The target was the ERCC4 domain-containing protein EP364R, possibly a single domain of it, with this sequence: MEELISSIVILVDTREKVNSHITDYFDRKEIKYKKKALSYGDYSFMIPANEKLGILRDLYFTNSCVIERKASLEEISGNLTKERDRFEKELCLAPKTKVLLIENASYEDIAIGNYDTKYNRKSFIASIHSFWFKYNIPVMFMPNNQYSGLFIREYFEYFLKNYLR

The site centered on a target loop running from G54 to N63, flanked by helical residues including L4, L53, Y163 and L164.

The binder was a nanobody with this starting sequence: QVQLVESGGGLVQPGGSLRLSCAASGFFFLLYDMNWVRQPPGKGLEWVSGINNNGSSTTYADSVEGRFTIIRDNDKKMVYLQMTSLKTEDTAVYYCARYPPTEDDLGKDHEGQGTQVTVSS

Here is the predicted structure of the unmutated complex.
Amino acid sequence: MEELISSIVILVDTREKVNSHITDYFDRKEIKYKKKALSYGDYSFMIPANEKLGILRDLYFTNSCVIERKASLEEISGNLTKERDRFEKELCLAPKTKVLLIENASYEDIAIGNYDTKYNRKSFIASIHSFWFKYNIPVMFMPNNQYSGLFIREYFEYFLKNYLR
Amino acid sequence: QVQLVESGGGLVQPGGSLRLSCAASGFFFLLYDMNWVRQPPGKGLEWVSGINNNGSSTTYADSVEGRFTIIRDNDKKMVYLQMTSLKTEDTAVYYCARYPPTEDDLGKDHEGQGTQVTVSS
């Protein structure tokens, strides 16, 4: 179990930008990661081939488990308004296990309109909950983005642990 | 070293029953989906049945549904195929195969040596 879990390599989408707070965390904690073009999401993981574990080829969970990151409420509000059709199509095609990580934000910020966009707060909340159930994408708010790297590593670790139960 | 060892084959009359076993070793068994495939005399490989890693989902070829049951025991690292109401067309070499959790176009990545099932009067 521990050897398999420790072999996790986090995959960072090649289009993922402004994420040094995440990769610095991975570097500091000696968490393995590499860049890979992902069809869905911004983060996923793989298990390298390992003869000792009887893993004969690299196992890519890129179609099994992904994280979609939005750096702010302003970013996701654009996805929910101007880019809504594209964003909904992406979520419809994404793997069944996924999470929407919204950094530098809280549920309270949406509820009181504490964000710099014209998107109506009631509509914003409705979209968050509607997408949660329609596309099976729960939301994780990360008000302090220093913990995003921790969240990402733990999310994939516990996905794999629960897959092995 | 990854190993899948099938056993339990033999000669049986039509309408009979037989239970195939597959012993797995050398890998993290719970990581993989397991399947039975078979090769009838002079024919290609034919998928028979599959079971996902934790045993919660099973699938069957139309030709065996209702007659065959796939079972896995994750504690013992075993896969079984319980066959009932056997027909002469079930005569084949039966192989246990493992499928990666992140299936791709290649499908299975290891199979055993097979066990012969002969259904004849």

Residues are numbered sequentially along each chain, not by an antibody scheme. All structures and binding effects described here were predicted by computation, and none was measured in a laboratory. Each trial was compared with the reference, meaning the best design up to that point.

The first trial made the substitution P100G, removing a binder proline that rested against target R57. The change was predicted to strengthen binding, and the variant became the reference. G100 only grazed target L59, but binder Y32 now met that leucine, and binder P101 packed against target Y60 and formed a backbone-to-backbone hydrogen bond with it. Some packing was lost, including that of P101 on target Y163. The flexibility of glycine probably let the neighboring backbone settle along the target loop.

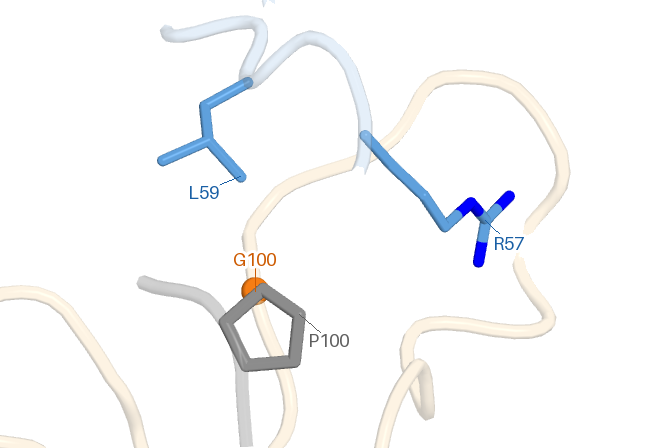
P100G is shown with target R57 and L59, with the old side chain in gray, the new residue in orange and the target residues in blue. In every panel, a dashed line is a polar contact in that particular model; only those that persist from model to model count as bonds in the text.

Binder N53 lay against target Y163 and hydrogen-bonded to its backbone. The substitution N53V was predicted to weaken binding greatly. No reliable pose emerged, but a valine side chain cannot form that hydrogen bond, which may account for the loss.

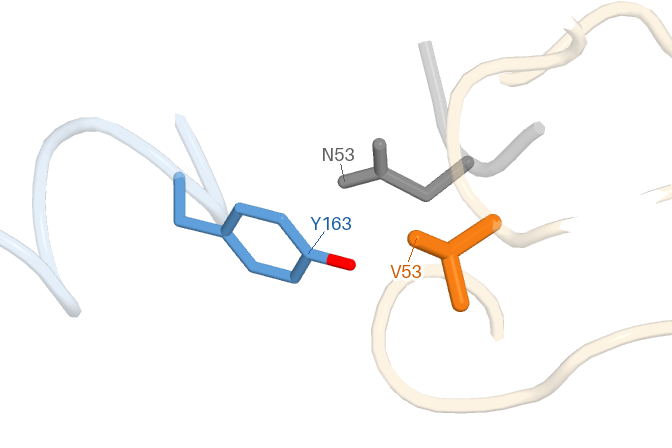
N53V is shown beside target Y163.

The next trial, R98I, replaced a binder arginine that donated a hydrogen bond to the backbone of target G54. It was predicted to destabilize the complex. Isoleucine only brushed target L56, and the nanobody shifted so that the backbone of its F28 bonded to target G54 instead. The arginine had apparently helped to hold the binder in register.

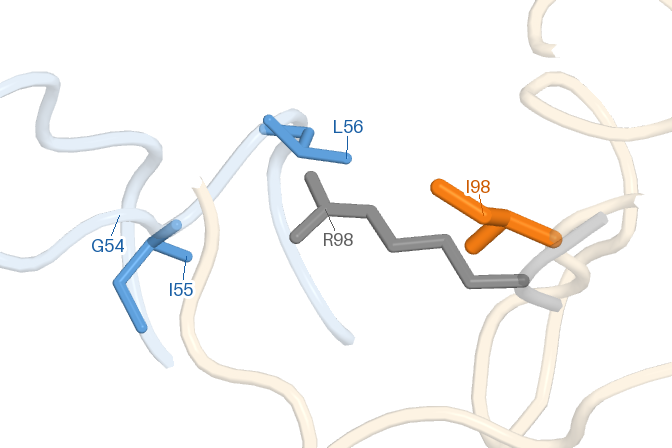
R98I is shown with target G54, I55 and L56.

E103S shortened a binder glutamate that lay against target K36 and Y60. Predicted binding fell sharply. Serine made only a glancing contact with target N63, and binder P101 lost both its packing and its hydrogen bond with target Y60. A long, acidic side chain probably suited the lysine and also steadied the adjoining backbone.

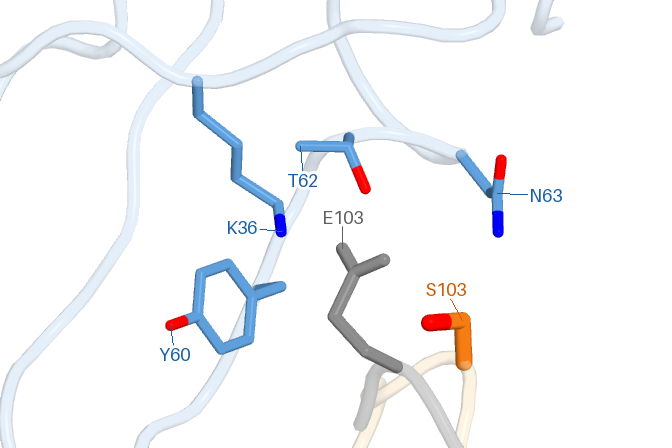
E103S is shown with target K36, Y60, T62 and N63.

N53I put isoleucine in place of the binder asparagine bonded to target Y163. This was predicted to destabilize the complex severely, and the variant could not be placed with confidence. A larger hydrocarbon seemed no better than valine at replacing the amide.

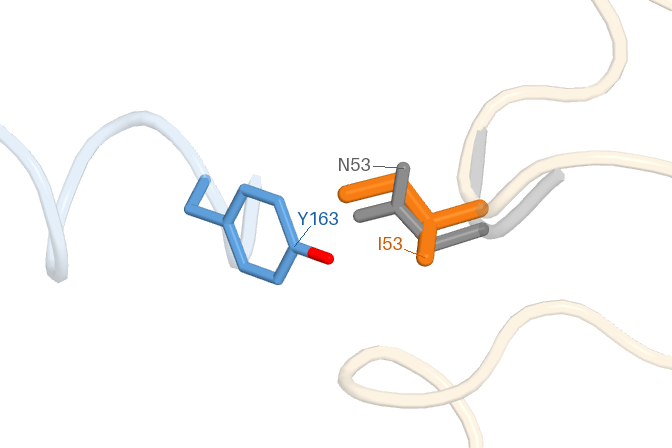
N53I is shown near target Y163, with the variant laid onto the earlier design's pose.

In the reference, the ring of binder Y32 pressed on target L59. Exchanging it for a flexible chain, Y32M, was predicted to weaken binding substantially. There was no dependable pose to inspect, although methionine may have lacked the flat, rigid surface that this position needed.

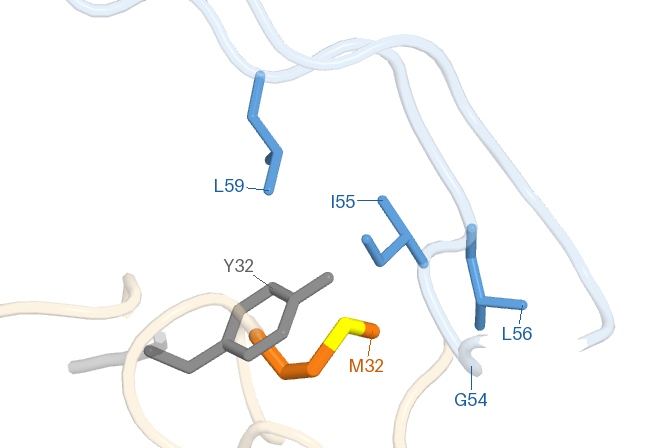
Y32M is shown with target G54, I55, L56 and L59.

D104N removed the charge from a binder aspartate at the fringe of target R57. The computed binding was weaker. Asparagine kept no persistent contact with the target, and binder P101 stopped packing on target Y60. Attraction to the arginine may have helped even without close contact, since charges act over a distance.

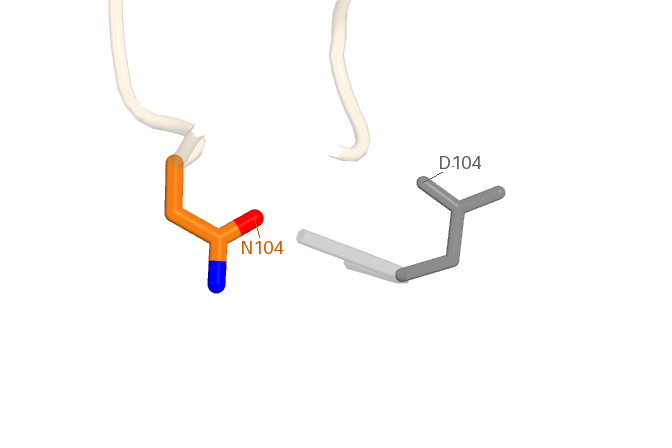
D104N is shown with the old binder laid onto the new pose and no target residue near enough to draw.

Y32W enlarged the binder ring that met target L59. The substitution was predicted to destabilize the complex, though less than methionine had. Tryptophan still touched the leucine, while binder D109 exchanged its packing on target R57 for a salt bridge. These contacts did not explain the decline.

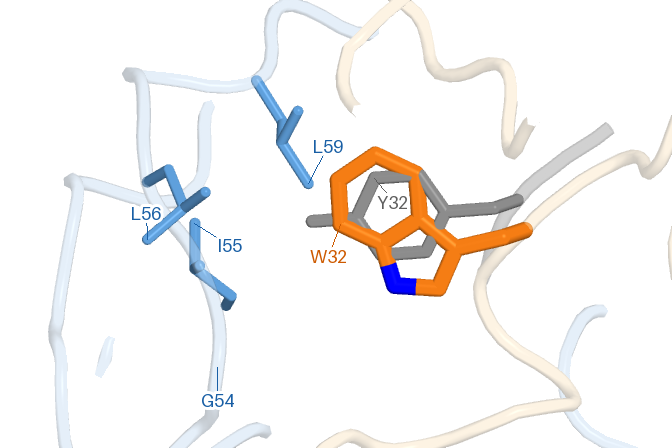
Y32W is shown with target G54, I55, L56 and L59.

Y32L offered target L59 a branched aliphatic partner in place of the same binder tyrosine. A large loss of binding was predicted, with no trustworthy pose. Taken together, the variants suggested that hydrophobicity alone was insufficient: an aromatic ring appeared to matter, and tyrosine seemed to fit better than tryptophan.

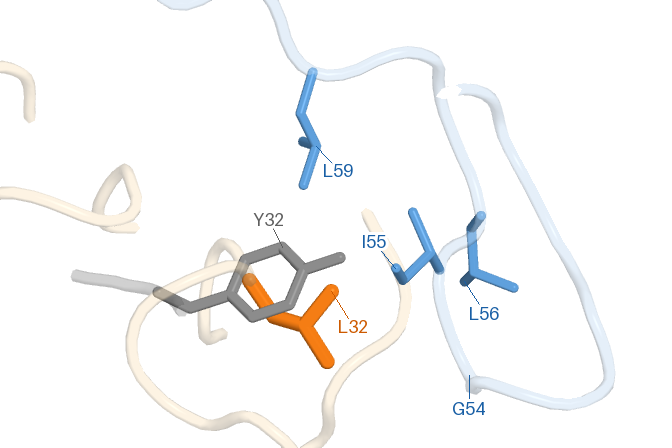
Y32L is shown with target G54, I55, L56 and L59.

Binder F28 covered a hydrophobic patch formed by target M1, L4 and L53. The substitution F28I was predicted to stabilize the complex, and it joined P100G in the reference. Isoleucine touched only L4 of that patch. Elsewhere, binder R98 regained packing on target L56, while binder P101 and T102 lost theirs on target Y60 and R57, respectively. The smaller side chain may have seated more easily, though the contacts gave no clear reason.

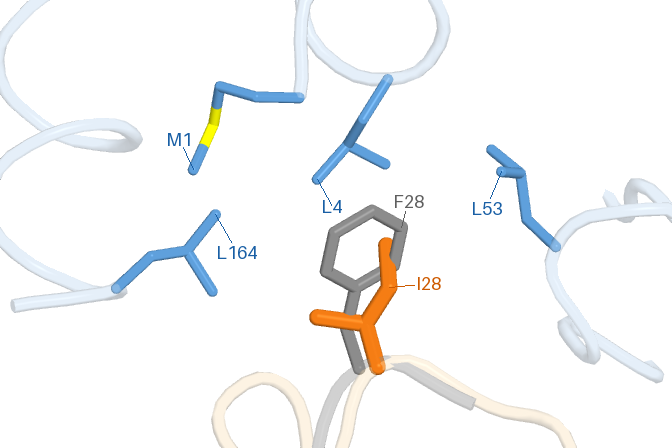
F28I is shown with target M1, L4, L53 and L164.

N53I was then tried in this new reference, where the binder asparagine still bonded to the backbone of target Y163. Once again, predicted binding was much weaker. This time a pose was obtained, in which isoleucine kept the packing on Y163 but lacked the hydrogen bond. That supported the inference that the polar amide was what both hydrophobic replacements were missing.

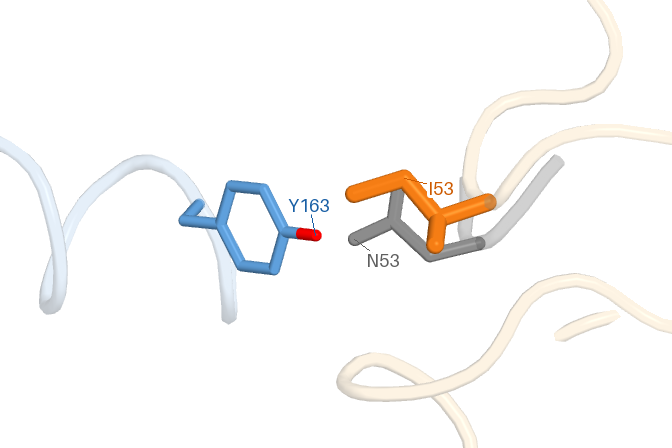
N53I is shown beside target Y163.

D109Q placed a longer, neutral side chain where a binder aspartate lay against target R57. The complex was predicted to be far less stable. Glutamine still touched the arginine and nothing changed elsewhere, so the contacts offered no explanation. Loss of negative charge beside a positive residue was a plausible cause.

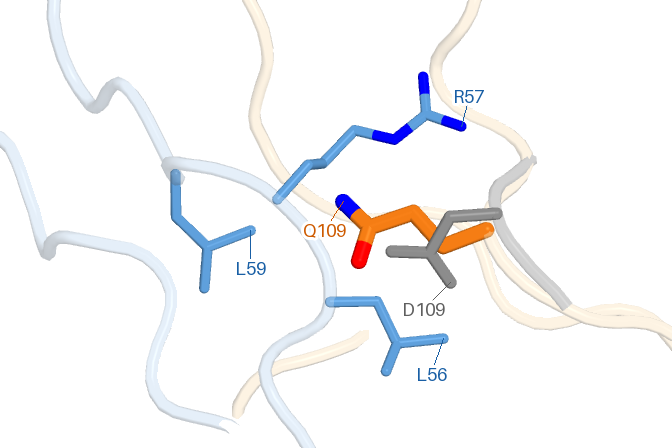
D109Q is shown with target L56, R57 and L59.

G107A added a methyl group to a binder glycine that only skimmed target R57. Predicted binding was essentially unchanged, and the reference was retained. Alanine remained just as peripheral. Backbone hydrogen bonds from binder L106 and K108 to target R57 disappeared, which suggested that they contributed little.

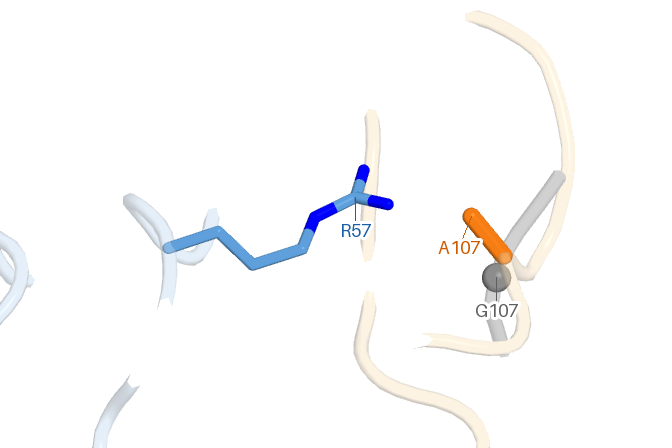
G107A is shown beside target R57.

D105G removed the side chain of a binder aspartate that had no lasting contact with the target. It was predicted to strengthen binding and was carried forward, making the reference F28I/P100G/D105G. Glycine lightly touched target N63, binder P101 recovered its packing on target Y60, and binder L106 lost its hydrogen bond to target R57. As at position 100, added backbone freedom may have improved the fit of nearby residues.

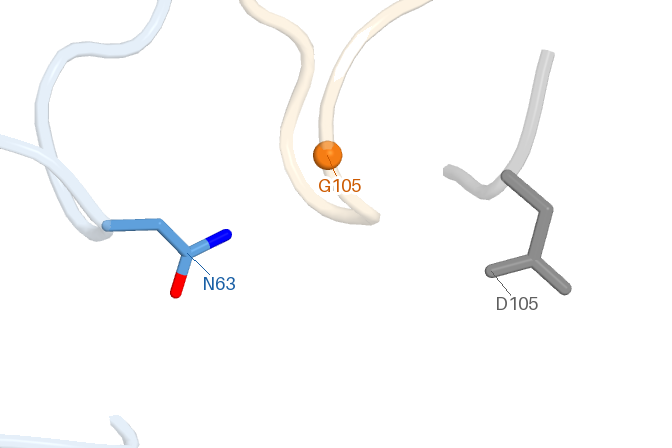
D105G is shown near target N63, with the old binder laid onto the new pose.

Binder F27 leaned on target G54. With F27P, the modelled binding weakened. Proline contacted target L53 instead, and binder R98 no longer packed on target L56. Either losing the aromatic ring or constraining the backbone could have disturbed this edge of the interface.

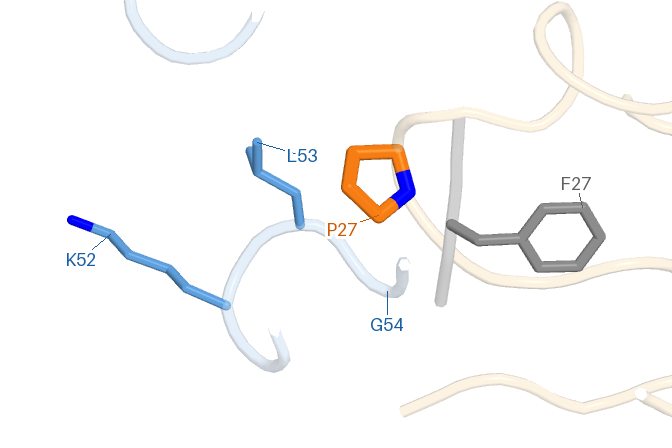
F27P is shown with target K52, L53 and G54.

G107K introduced a long, positive side chain at the binder glycine bordering target R57. It was predicted to leave the stability of the complex about the same, and it was not adopted. Lysine found no steady partner, and the backbone of binder K108 again lost its bond to the arginine. The new side chain probably pointed into solvent.

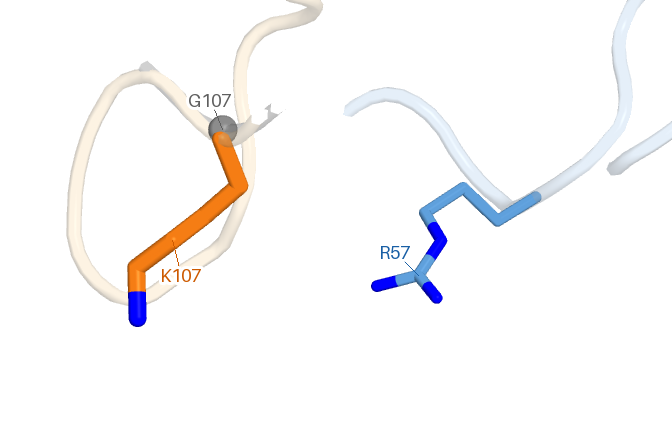
G107K is shown beside target R57.

L31D replaced a binder leucine nestled among target L4, I55, L59 and L164. The substitution was predicted to weaken binding drastically, and no convincing pose was found. Burying a carboxylate among these hydrocarbons would probably strip it of water without supplying a polar partner.

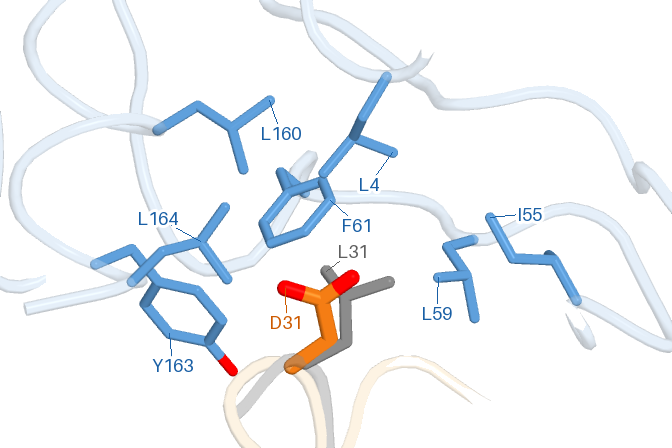
L31D is shown with target L4, I55, L59, F61, L160, Y163 and L164, with the variant laid onto the earlier design's pose.

The best design in the series was F28I/P100G/D105G, which had a confidently modelled interface and was predicted to bind far more strongly than the start. Its sequence was: QVQLVESGGGLVQPGGSLRLSCAASGFIFLLYDMNWVRQPPGKGLEWVSGINNNGSSTTYADSVEGRFTIIRDNDKKMVYLQMTSLKTEDTAVYYCARYGPTEDGLGKDHEGQGTQVTVSS

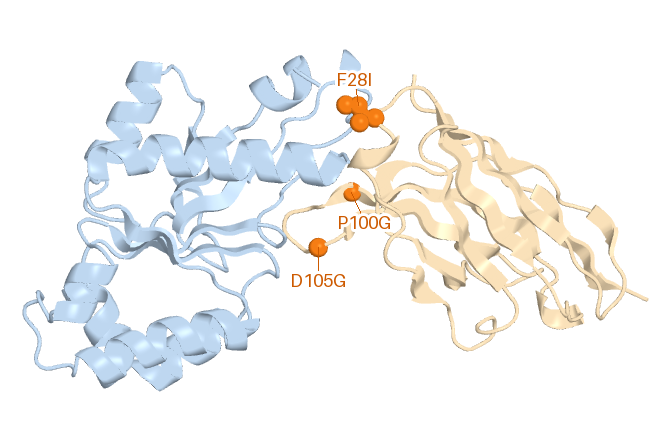
The whole final complex is shown with the target in pale blue, the binder in pale orange and the side chains that differ from the start as orange spheres.

Against this target, the predictions favored a hydrophobic center with specific polar contacts around it. At the center, they favored leucine at binder position 31 for the cluster of target L4, I55, L59 and L164, and tyrosine at position 32 against target L59. Nearby, isoleucine was preferred to phenylalanine at binder position 28, and phenylalanine to proline at 27.

Around that center, the predictions favored hydrogen bonds to the target's backbone, from binder N53 to target Y163, binder R98 to target G54, and the main chain of binder P101 to target Y60. They also favored acidic side chains facing the target's basic ones: binder E103, which formed a salt bridge with target K36 in the final model, and binder D104 and D109 near target R57. Glycine was preferred at binder positions 100 and 105, whereas 107 tolerated both alanine and lysine. The changes to avoid were a buried charge at binder position 31, a nonaromatic or larger side chain at 32, hydrocarbon in place of the hydrogen-bond donors at 53 and 98, and loss of the negative charge at 103, 104 or 109.